A tryptophan on the surface of this target makes a natural landmark for a binder: it is broad, flat and largely nonpolar, with backbone and charged groups close by. The target is a general stress protein from Sphingomonadales, and the binder is a 77-residue minibinder built from helices. Every structure and outcome below comes from a prediction model, not from an experiment, and real binding may differ.

Target sequence: MFMTDTEALKHKFWKALDDSPFVFLQQDSEPGTAVPMTAQLDKDANHAIWFFGRRSSALARGGAVTATFAGKGHEMFARFSGVLSEEPSRERLDQFWGKPVEAWYPQGKQDPELILLRMDLGQAEIWNSDLGFLDTARMLFGFDMLDEAKQEHTETML

Starting binder: SKEEYEFYQTLRLIINQLFYSGDWDEEYMKELFSNKEILEGMLKMLETSIKQFKENGDPIGYNTAKEVYEKVKKFRQ

Structure prediction before any mutation:
């Protein structure tokens, strides 16, 4: 079995995201306003990720978004684009529904504030870099780490 | 500006890397947080993330960020 370096990196990305599914999500119309969100994943649907949220939030309006991600073990960073919209499938909502969500949405799956957002994925930039915790303090006061991360940069469609 | 955006995104990658993974080396964290300015900065960034998870309606992220906050807060002592 032959797997390209790009295909191997994409497999590593999905595993890393599954292990720690937290991203910062930005609406591209409002740069600099990225917020943290928890991705819901389906391993059989490799072109989309989902988010629970409040219908009243800015994210619920949808549109072009950019996600940034750093995986466990400090070995992977990614920035990837997509389009955010309301997920129409009740089966998807049922699939991801659980106690943490139930606790916050007292009217259940019919709660008027509940929305399940789908991000249809586009291009990704993936860095396979070990930044270490001591380098974290340095990056808080400078930009030198960005050049090192770019050396292992791969652009691909997800 | 583009430079400001890229700087801000780099900080968020670092935060993601350290705190939202939930898996970190305590000896490394002792060394890092021996600097009080770094410790207080990280606690403030975590407070912001907790607020944002709550406002945007993400209970899983909220619970995880609170757990990380409490772990980091122990280094104040």
């Amino acid at each position: 079995m032959f797997m390209t370096d790009t295909e191997a990196l994409k497999h590593k990305f999905w595993k890393a995201l599954d292990d720690s599914p937290f991203v910062f999500l930005q609406q591209d119309s409002e740069p600099g306003t990225a917020v943290p969100m928890t991705a819901q994943l389906d391993k059989d649907a490799n072109h989309a990720i989902w988010f629970f949220g409040r219908r009243s939030s800015a994210l619920a309006r949808g549109g072009a978004v950019t996600a940034t991600f750093a995986g466990k073990g400090h070995e992977m960073f990614a920035r990837f684009s997509g389009v955010l919209s309301e997920e129409p499938s009740r089966e998807r909502l049922d699939q991801f529904w659980g106690k943490p969500v139930e606790a916050w949405y007292p009217q259940g799956k019919q709660d008027p504030e509940l929305i399940l957002l789908r991000m249809d994925l586009g291009q990704a930039e993936i860095w396979n870099s070990d930044l270490g915790f001591l380098d974290t303090a340095r990056m808080l006061f400078g930009f030198d780490m960005l050049d090192e991360a770019k050396q292992e940069h791969t652009e691909t469609m997800l | 500006s583009k430079e400001e955006y890229e700087f801000y995104q780099t900080l968020r990658l670092i935060i993601n890397q350290l705190f939202y993974s939930g898996d970190w080396d305590e000896e490394y964290m002792k060394e890092l947080f021996s600097n009080k300015e770094i410790l207080e900065g990280m606690l403030k960034m975590l407070e912001t993330s907790i607020k944002q998870f709550k406002e945007n309606g993400d209970p899983i992220g909220y619970n995880t960020a609170k757990e990380v906050y409490e772990k980091v807060k122990k280094f104040r002592q």

The tryptophan is the target's W104. Around it lie the target's P100, V101 and Y105, and the binder's P59 and Y62 packed there at the start. Nearby, binder D58 hydrogen-bonded to the target's T38, and binder F53 covered the target's P36 and M37. Helix 1 of the binder crossed a strand surface that includes the target's F22, F24, T68, F69 and A70. Helices 1, 2 and 3 also met a greasy helical patch containing the target's F133, A137, L140 and F141. Each design below was made from the best one so far, called the working design.

### Design 1: E31F/D58E/P59E

E31F, D58E and P59E together made predicted binding much weaker, and the starting binder remained the working design. E31, in helix 2, had only grazed the target's L134. D58, in a loop, packed on the target's M37 and T38 and hydrogen-bonded to T38, while P59, at the start of helix 4, sat against P100, V101 and W104. With the edits, the model could no longer place the binder confidently. One likely contributor is P59E, which set a negative charge against a mostly nonpolar surface.

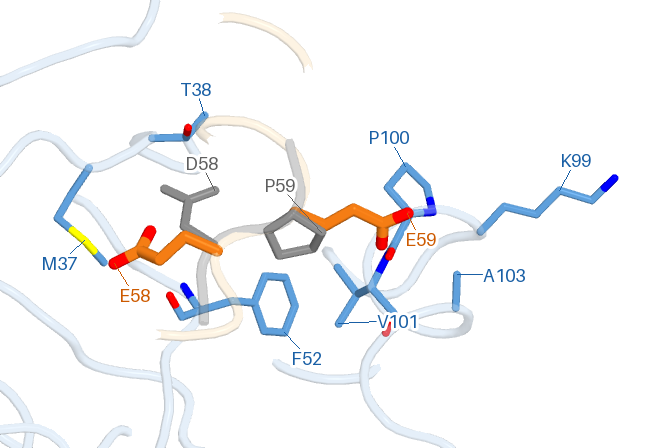
D58E and P59E in orange, with the old side chains in gray, laid onto the earlier design's pose near the target's M37, T38, P100 and V101 in blue. In every panel, a dashed line is a polar contact in that particular model; the discussion ignores those that don't recur across predictions.

### Design 2: Y20K/W24F/F53H

The modelled interface deteriorated badly with Y20K, W24F and F53H, so none of them was kept. Y20, near the end of helix 1, had packed on the target's F22. W24, in the following loop, had no steady contact to lose. F53, in helix 3, had covered the target's P36 and M37. No reliable placement survived the edits. Histidine is more polar than phenylalanine, so F53H probably suited that nonpolar pair less well, though the edits were not tested apart.

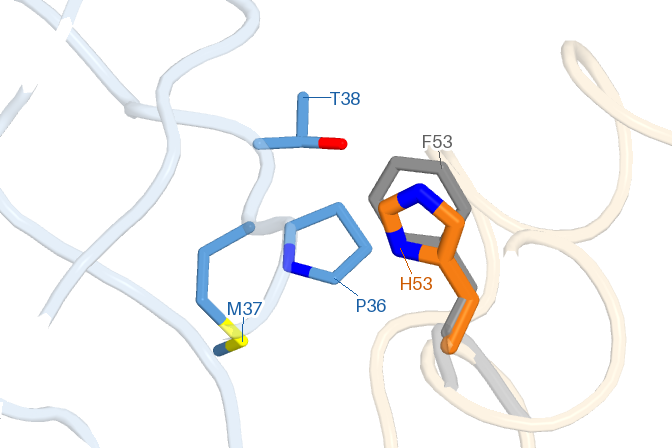
F53H beside the target's P36, M37 and T38.

### Design 3: R12H/E55D/G57A

Here the edits were R12H, E55D and G57A, and predicted binding was again much weaker; the working design stayed as it was. R12, in helix 1, had lain against the target's F24. E55, in helix 3, and G57, in the loop after it, had used their backbones to hydrogen-bond to the target's R54 and Y105. The model lost its confidence in the pose. Histidine is shorter than arginine and may have covered F24 less fully, but the contacts cannot separate the three edits.

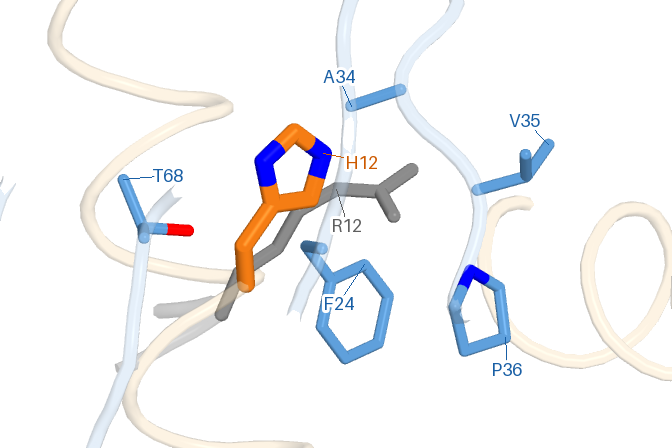
R12H near the target's F24, A34, V35, P36 and T68.

### Design 4: K54R/E55M/D58W

K54R, E55M and D58W were combined, with a large loss of predicted binding, and all three were dropped. K54, in helix 3, had packed on the target's W104, and the backbones of K54 and E55 had hydrogen-bonded to the target's R54. D58 had supplied its side chain to T38. Afterwards the binder had no dependable position. Tryptophan is much bulkier than aspartate and less suited to hydrogen bonding, which may have cost the contact with T38.

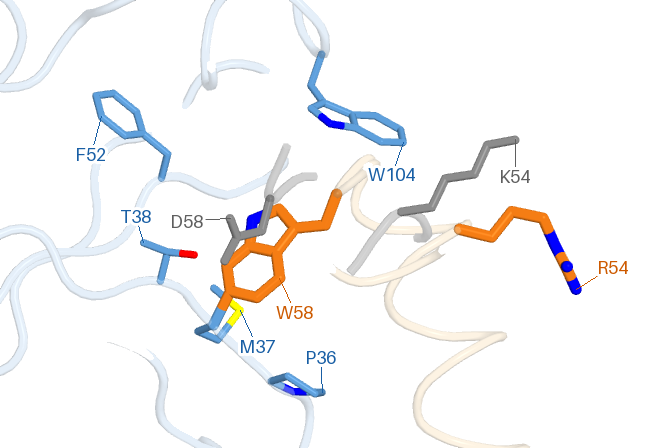
K54R and D58W near the target's P36, M37, T38, F52 and W104.

### Design 5: Y5R/Y28R/Y62R

With Y5R, Y28R and Y62R, predicted binding was weaker, and the starting binder was retained. This time the pose held. R5, in helix 1, packed on the target's G32, where Y5 had made only passing contact. R28, in helix 2, lost the light touch Y28 had on L134. R62, in helix 4, still packed on W104, as Y62 had. Elsewhere, binder D58 let go of the target's M37 while N56 took it up. These small exchanges do not clearly explain the result.

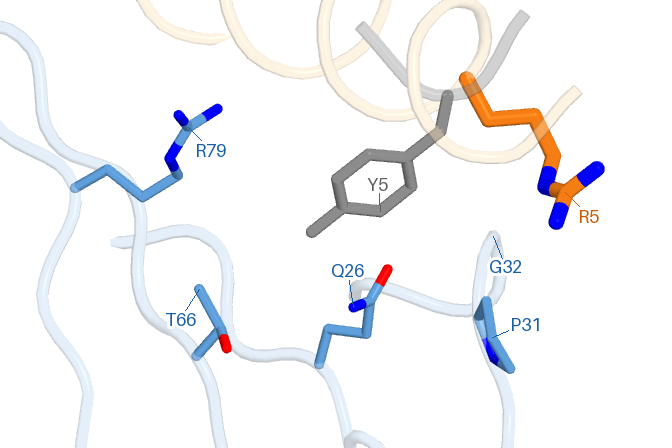
Y5R near the target's Q26, P31, G32, T66 and R79.

### Design 6: F7I/Q52Y/G57I

F7I, Q52Y and G57I left the modelled interface much worse, and the working design did not change. F7, in helix 1, had packed on the target's F143; Q52, in helix 3, on V35 and P36. The backbone of G57 had hydrogen-bonded to Y105. The edited binder could not be placed with confidence. F7I removed an aromatic ring that had faced another, a plausible part of the loss, but Q52Y and G57I changed the interface at the same time.

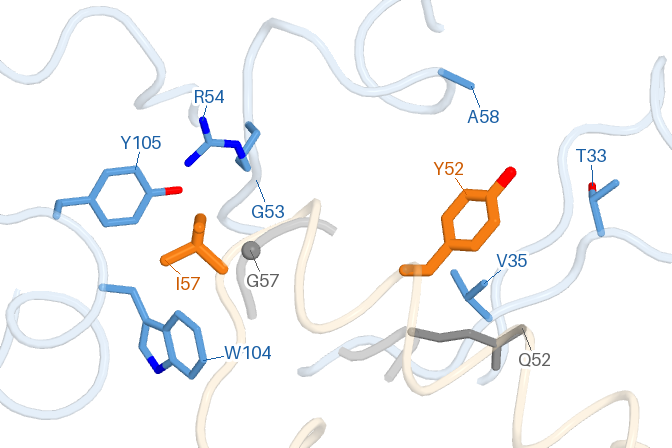
Q52Y and G57I near the target's V35, R54, W104 and Y105.

### Design 7: K54M/D58H/P59I

The edits K54M, D58H and P59I brought another large drop in predicted binding and were discarded. They fell on neighboring parts of the site: K54 and P59 had both packed on the target's W104, P59 also reached P100 and V101, and D58 hydrogen-bonded to T38. None of these contacts could be trusted in the new model. Isoleucine is nonpolar like proline, so polarity at position 59 does not account for this result, and the contacts do not say which edit mattered most.

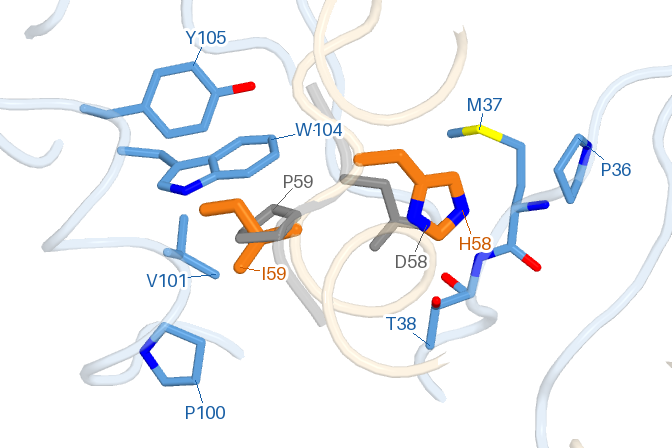
D58H and P59I, laid onto the earlier design's pose, near the target's M37, T38, P100, V101 and W104.

### Design 8: N16L

N16L, a single edit in the middle of helix 1, made predicted binding stronger and became part of the working design. N16 had packed on the target's F24 and A70. L16 packed on those two and also on F22, V23 and F69. The pose shifted as well, bringing binder Y20 against the target's D19 and S20, and binder D23 against K72. The likely reason is a match in polarity: leucine suits this nonpolar strand surface better than asparagine, whose polar group had little to pair with there.

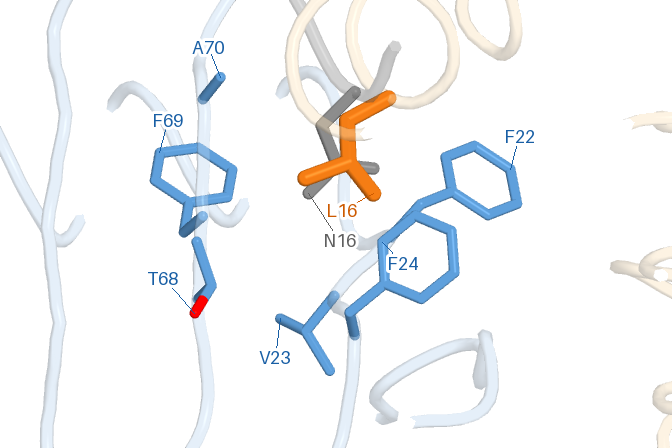
N16L against the target's F22, V23, F24, T68, F69 and A70.

### Design 9: S21D/Y28E/G57K

Built on L16, the edits S21D, Y28E and G57K improved the modelled interface, and all three were carried forward. Position 21 had no steady contact before or after. Y28 had packed on the target's F133; E28 kept that, and its side chain hydrogen-bonded to the backbone of F133 and L134. G57 had offered its backbone to Y105, whereas K57 packed on W104 and Y105 and hydrogen-bonded to the backbone of W104. Elsewhere, binder Q9 gained a hydrogen bond to the target's T68, while the backbones of K54 and N56 lost theirs to R54. A long, polar side chain at position 57 probably helped, though the edits were not separated.

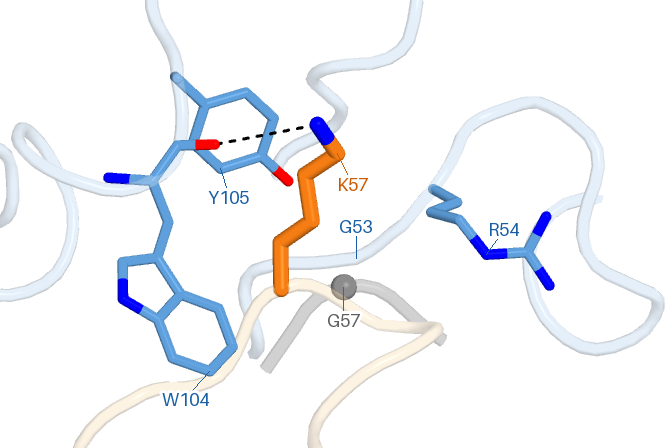
G57K near the target's G53, R54, W104 and Y105.

### Design 10: Y20A

Y20A was tried alone, and predicted binding became much weaker, so Y20 stayed. In the working design, Y20 had packed on the target's D19, S20 and K72; A20 held no steady contact. The pose shifted too. Binder Y5 gained contacts with the target's G32 and A34, but F7 lost F141, Q9 lost its hydrogen bond to T68, and R12 lost A34. Alanine is far smaller than tyrosine, which probably left this end of helix 1 poorly anchored in this setting.

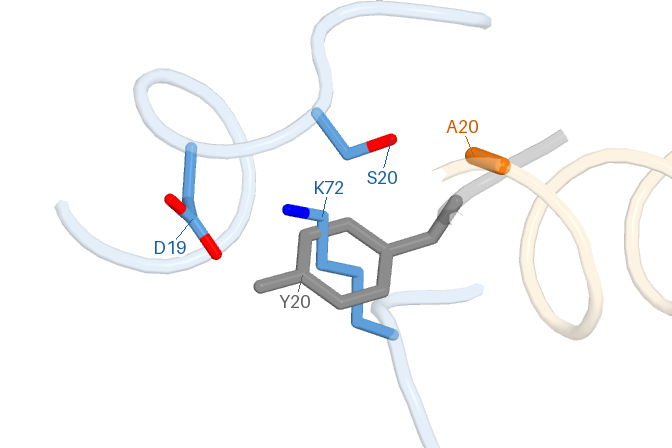
Y20A near the target's D19, S20 and K72.

### Design 11: E6R/Q17K/Y20A

Y20A returned, now with E6R and Q17K, and predicted binding was stronger; all three edits entered the working design. R6 made no steady contact, whereas E6 had packed on the target's F141. Q17 had packed on F77 and F133, while K17 packed on A70 and hydrogen-bonded to the backbone of G71 and G73. A20 kept contact with K72. Nearby, binder T10 gained a hydrogen bond to the backbone of L140, and L11 packed on F141. Since Y20A alone had done badly, E6R and Q17K together made the difference. Lysine's long, polar side chain probably suited the exposed loop backbone, but the share of each edit is unknown.

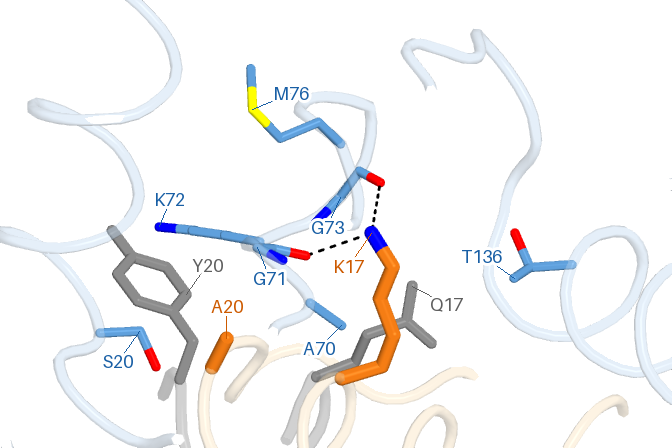
Q17K and Y20A near the target's A70, G71, K72 and G73.

### Design 12: R12V/I14R/K57G

R12V, I14R and K57G weakened predicted binding, and the working design was left unchanged. V12 still packed on the target's F24 but lost A34. I14 had sat among F133, A137 and F141; R14 turned to the loop, packing on K72 and F133 and hydrogen-bonding to the backbone of G71, K72 and G73. G57 regained its backbone hydrogen bond to Y105 but lost the packing on W104. The likely cost lies partly at position 14, where a charged residue replaced a nonpolar one beside a nonpolar patch.

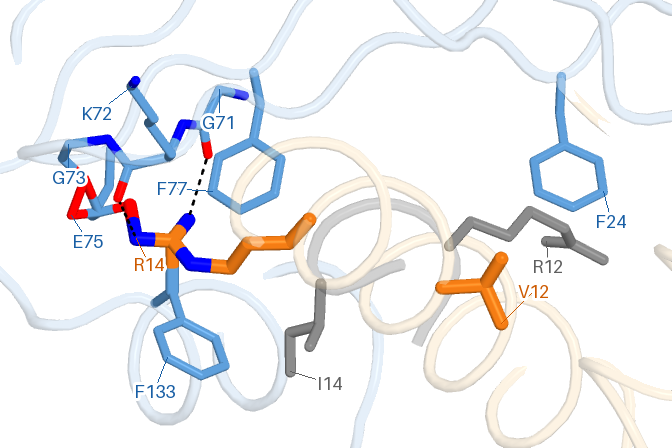
R12V and I14R, with the old binder laid onto the new pose, near the target's F24, G71, K72, G73 and F133.

### Design 13: L16Y

L16Y, again a single edit, caused a large fall in predicted binding, and L16 was kept. Leucine had packed closely across the target's F22, V23, F24, T68, F69 and A70. With tyrosine there, the model found no pose it could support. Tyrosine is larger than leucine and carries a polar hydroxyl, so it was probably a poor fit for this closely packed, mostly nonpolar surface.

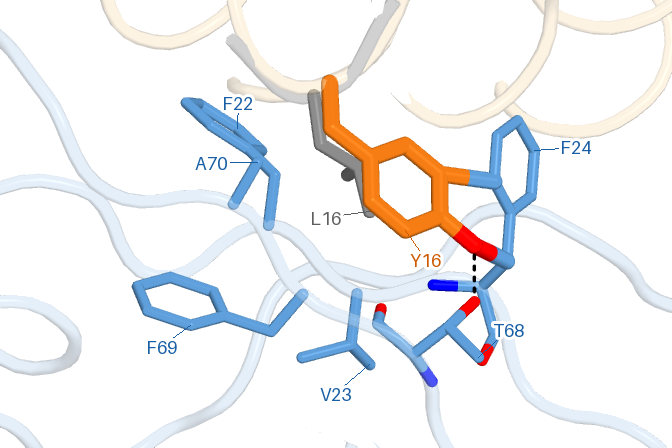
L16Y against the target's F22, V23, F24, T68, F69 and A70.

### Design 14: D21N/K54L/K57R

For D21N, K54L and K57R, predicted binding was about the same, and the edits were not adopted. N21 lost the faint touch D21 had on the target's K72 and G73. L54 packed on W104, which K54 had only brushed. R57 kept the packing on W104 and Y105 and added a salt bridge with D111. In helix 2, binder E28 took up F133 as M29 gave it up. Arginine, like lysine, is long and positively charged, which may be why position 57 accepted the exchange.

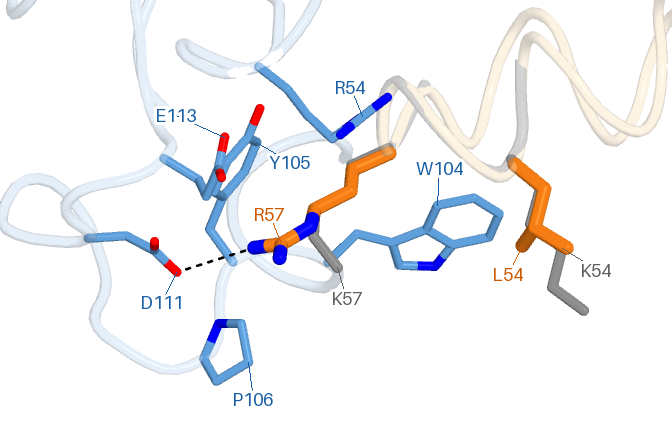
K54L and K57R near the target's W104, Y105 and D111.

### Design 15: Q9I/E28Y/K57Q

Q9I, E28Y and K57Q made the modelled interface worse, and none was carried forward. I9 had no steady contact, while Q9 had hydrogen-bonded to the target's T68. Y28 packed on F133 instead of L134. Q57 still packed on W104 and Y105, and hydrogen-bonded to R54 and to the backbone of W104. Binder I14 lost F141, and L32 lost A137. Isoleucine's side chain cannot hydrogen-bond, so Q9I is a likely contributor, but not one tested by itself.

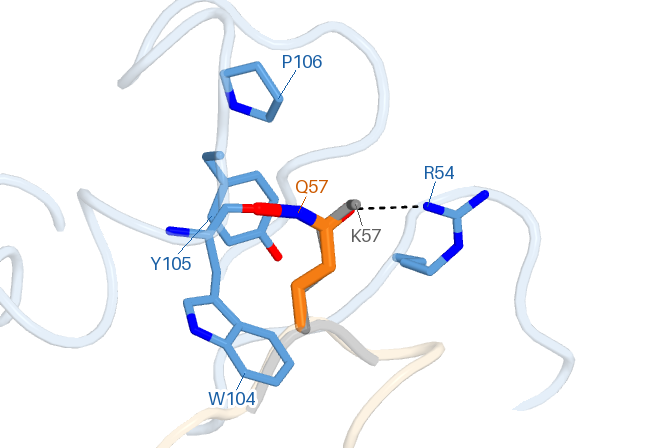
K57Q near the target's R54, W104, Y105 and P106.

### Design 16: I14L

I14L left predicted binding essentially unchanged, and the working design kept I14. Both side chains packed on the target's F133, A137 and F141. Isoleucine and leucine are equally nonpolar and alike in size, which probably explains why the exchange mattered so little.

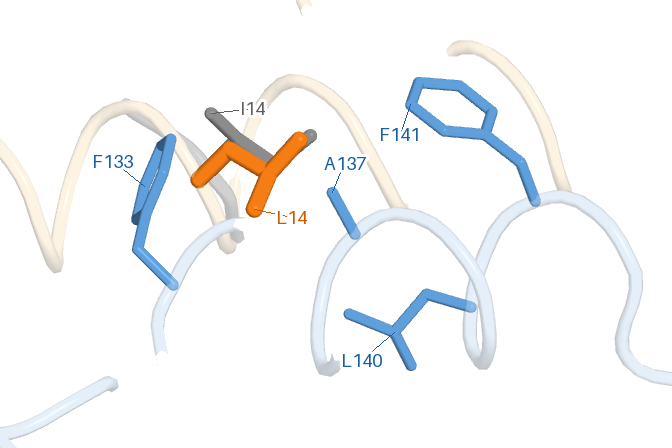
I14L near the target's F133, A137, L140 and F141.

### Design 17: F7Y/Q9T/G61T

F7Y, Q9T and G61T made predicted binding much weaker, so the working design stood. Y7 still packed on the target's F141. T9 lost the hydrogen bond to T68. T61, in helix 4, gained packing on F22 and a hydrogen bond to T38, where G61 had barely made contact. Elsewhere, binder T10 lost its hydrogen bond to the backbone of L140, Q52 lost P36, and F53 lost M37. Threonine is shorter than glutamine and may not have reached T68, though that alone need not explain so large a drop.

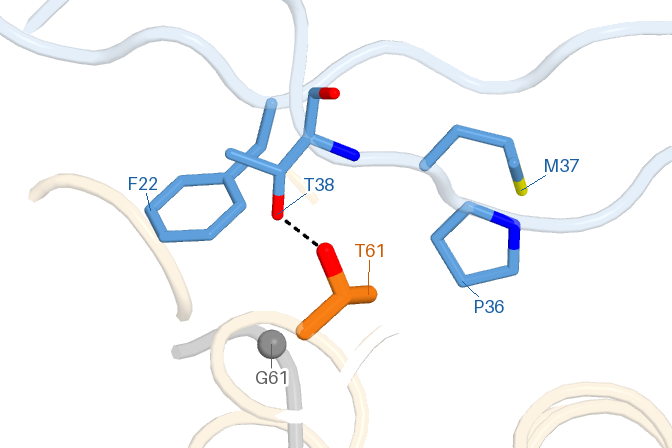
G61T near the target's F22, P36, M37 and T38.

### Design 18: D58Q

D58Q changed predicted binding very little, and D58 remained in the working design. Q58 kept the hydrogen bonding to the side chain and backbone of the target's T38, added the backbone of F52, and packed on M37. Glutamine has no charge but can still hydrogen-bond, so that ability probably matters more here than aspartate's negative charge.

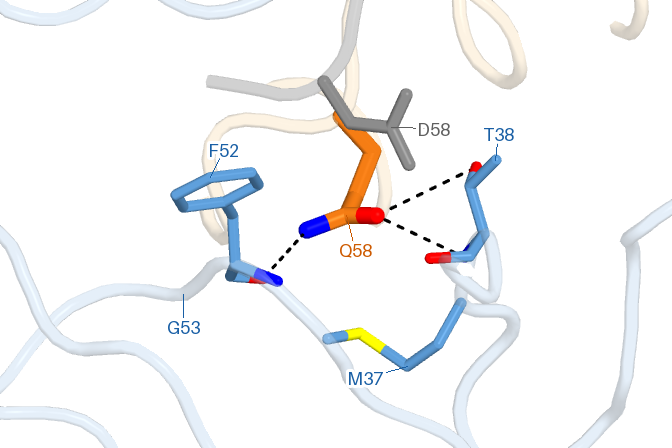
D58Q near the target's M37, T38, F52 and G53.

### Design 19: L18Y/L32I/I38A

L18Y, L32I and I38A led to a large loss of predicted binding, and the working design was unaltered. L18 had packed on the target's F133, but Y18 held no steady contact. I32 packed on L134 instead of F133 and A137. A38 lost F141, which I38 had covered. Binder T10 and L11 also lost their contacts with L140 and F141. Less nonpolar surface against this helical patch is the probable cause, shared among the edits in unknown proportion.

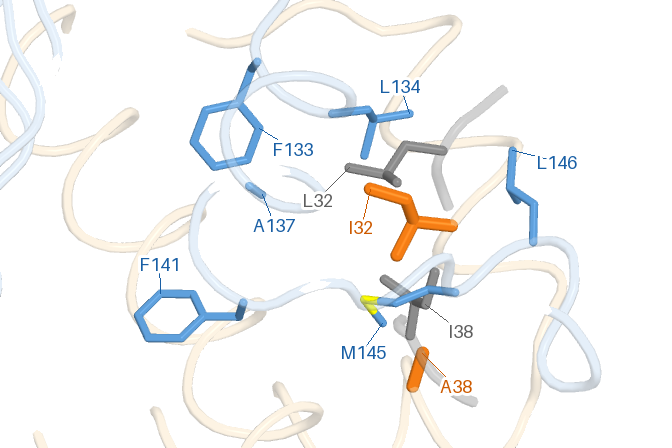
L32I and I38A near the target's F133, L134, A137 and F141.

### The best design

The best design was the one reached with E6R/Q17K/Y20A. Relative to the start, it carries E6R/N16L/Q17K/Y20A/S21D/Y28E/G57K, and its predicted binding is much stronger.

Final binder: SKEEYRFYQTLRLIILKLFADGDWDEEEMKELFSNKEILEGMLKMLETSIKQFKENKDPIGYNTAKEVYEKVKKFRQ

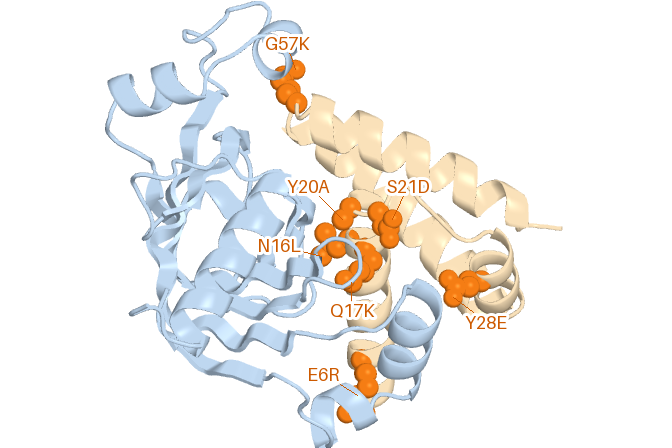
The whole final complex, with the target in pale blue, the binder in pale orange, and the side chains that differ from the start as orange spheres.

### What this target wants from a binder

The predictions favor a nonpolar helix 1 across the target's strands. Position 16 is the clearest case: leucine did better than asparagine and much better than tyrosine, so the surface around F22, F24, F69 and A70 appears to want a compact, greasy side chain.

The helical patch around F133, A137 and F141 also favors nonpolar residues. Isoleucine and leucine served equally well at binder position 14, while arginine came with a weaker result. Binder L18, L32 and I38 cover the same patch and are best left alone, although their edits were tested only together.

Polar groups have their places at the edges. Lysine at position 17 can hydrogen-bond to the backbone around the target's K72, and it came with a gain alongside E6R. Together these edits made Y20A tolerable; alone, it was costly. Glutamine at position 9 can pair with T68, and both designs that replaced it did worse, though always with other edits present.

Near W104, the predictions favor a long, polar side chain at position 57. Lysine arrived with an improvement, and arginine was accepted in its place. Alanine, isoleucine and a return to glycine all appeared in weaker designs, as did glutamine, which nonetheless kept its contacts. Position 58 wants a side chain that hydrogen-bonds to T38: aspartate and glutamine were equivalent, while glutamate, histidine and tryptophan appeared only in failed combinations. P59 is best kept, since neither glutamate nor isoleucine came through in company, and F53 is a sensible match for P36 and M37.

What to avoid, then, is charge against the nonpolar patches, bulk at position 16, and several simultaneous changes among the residues around T38 and W104.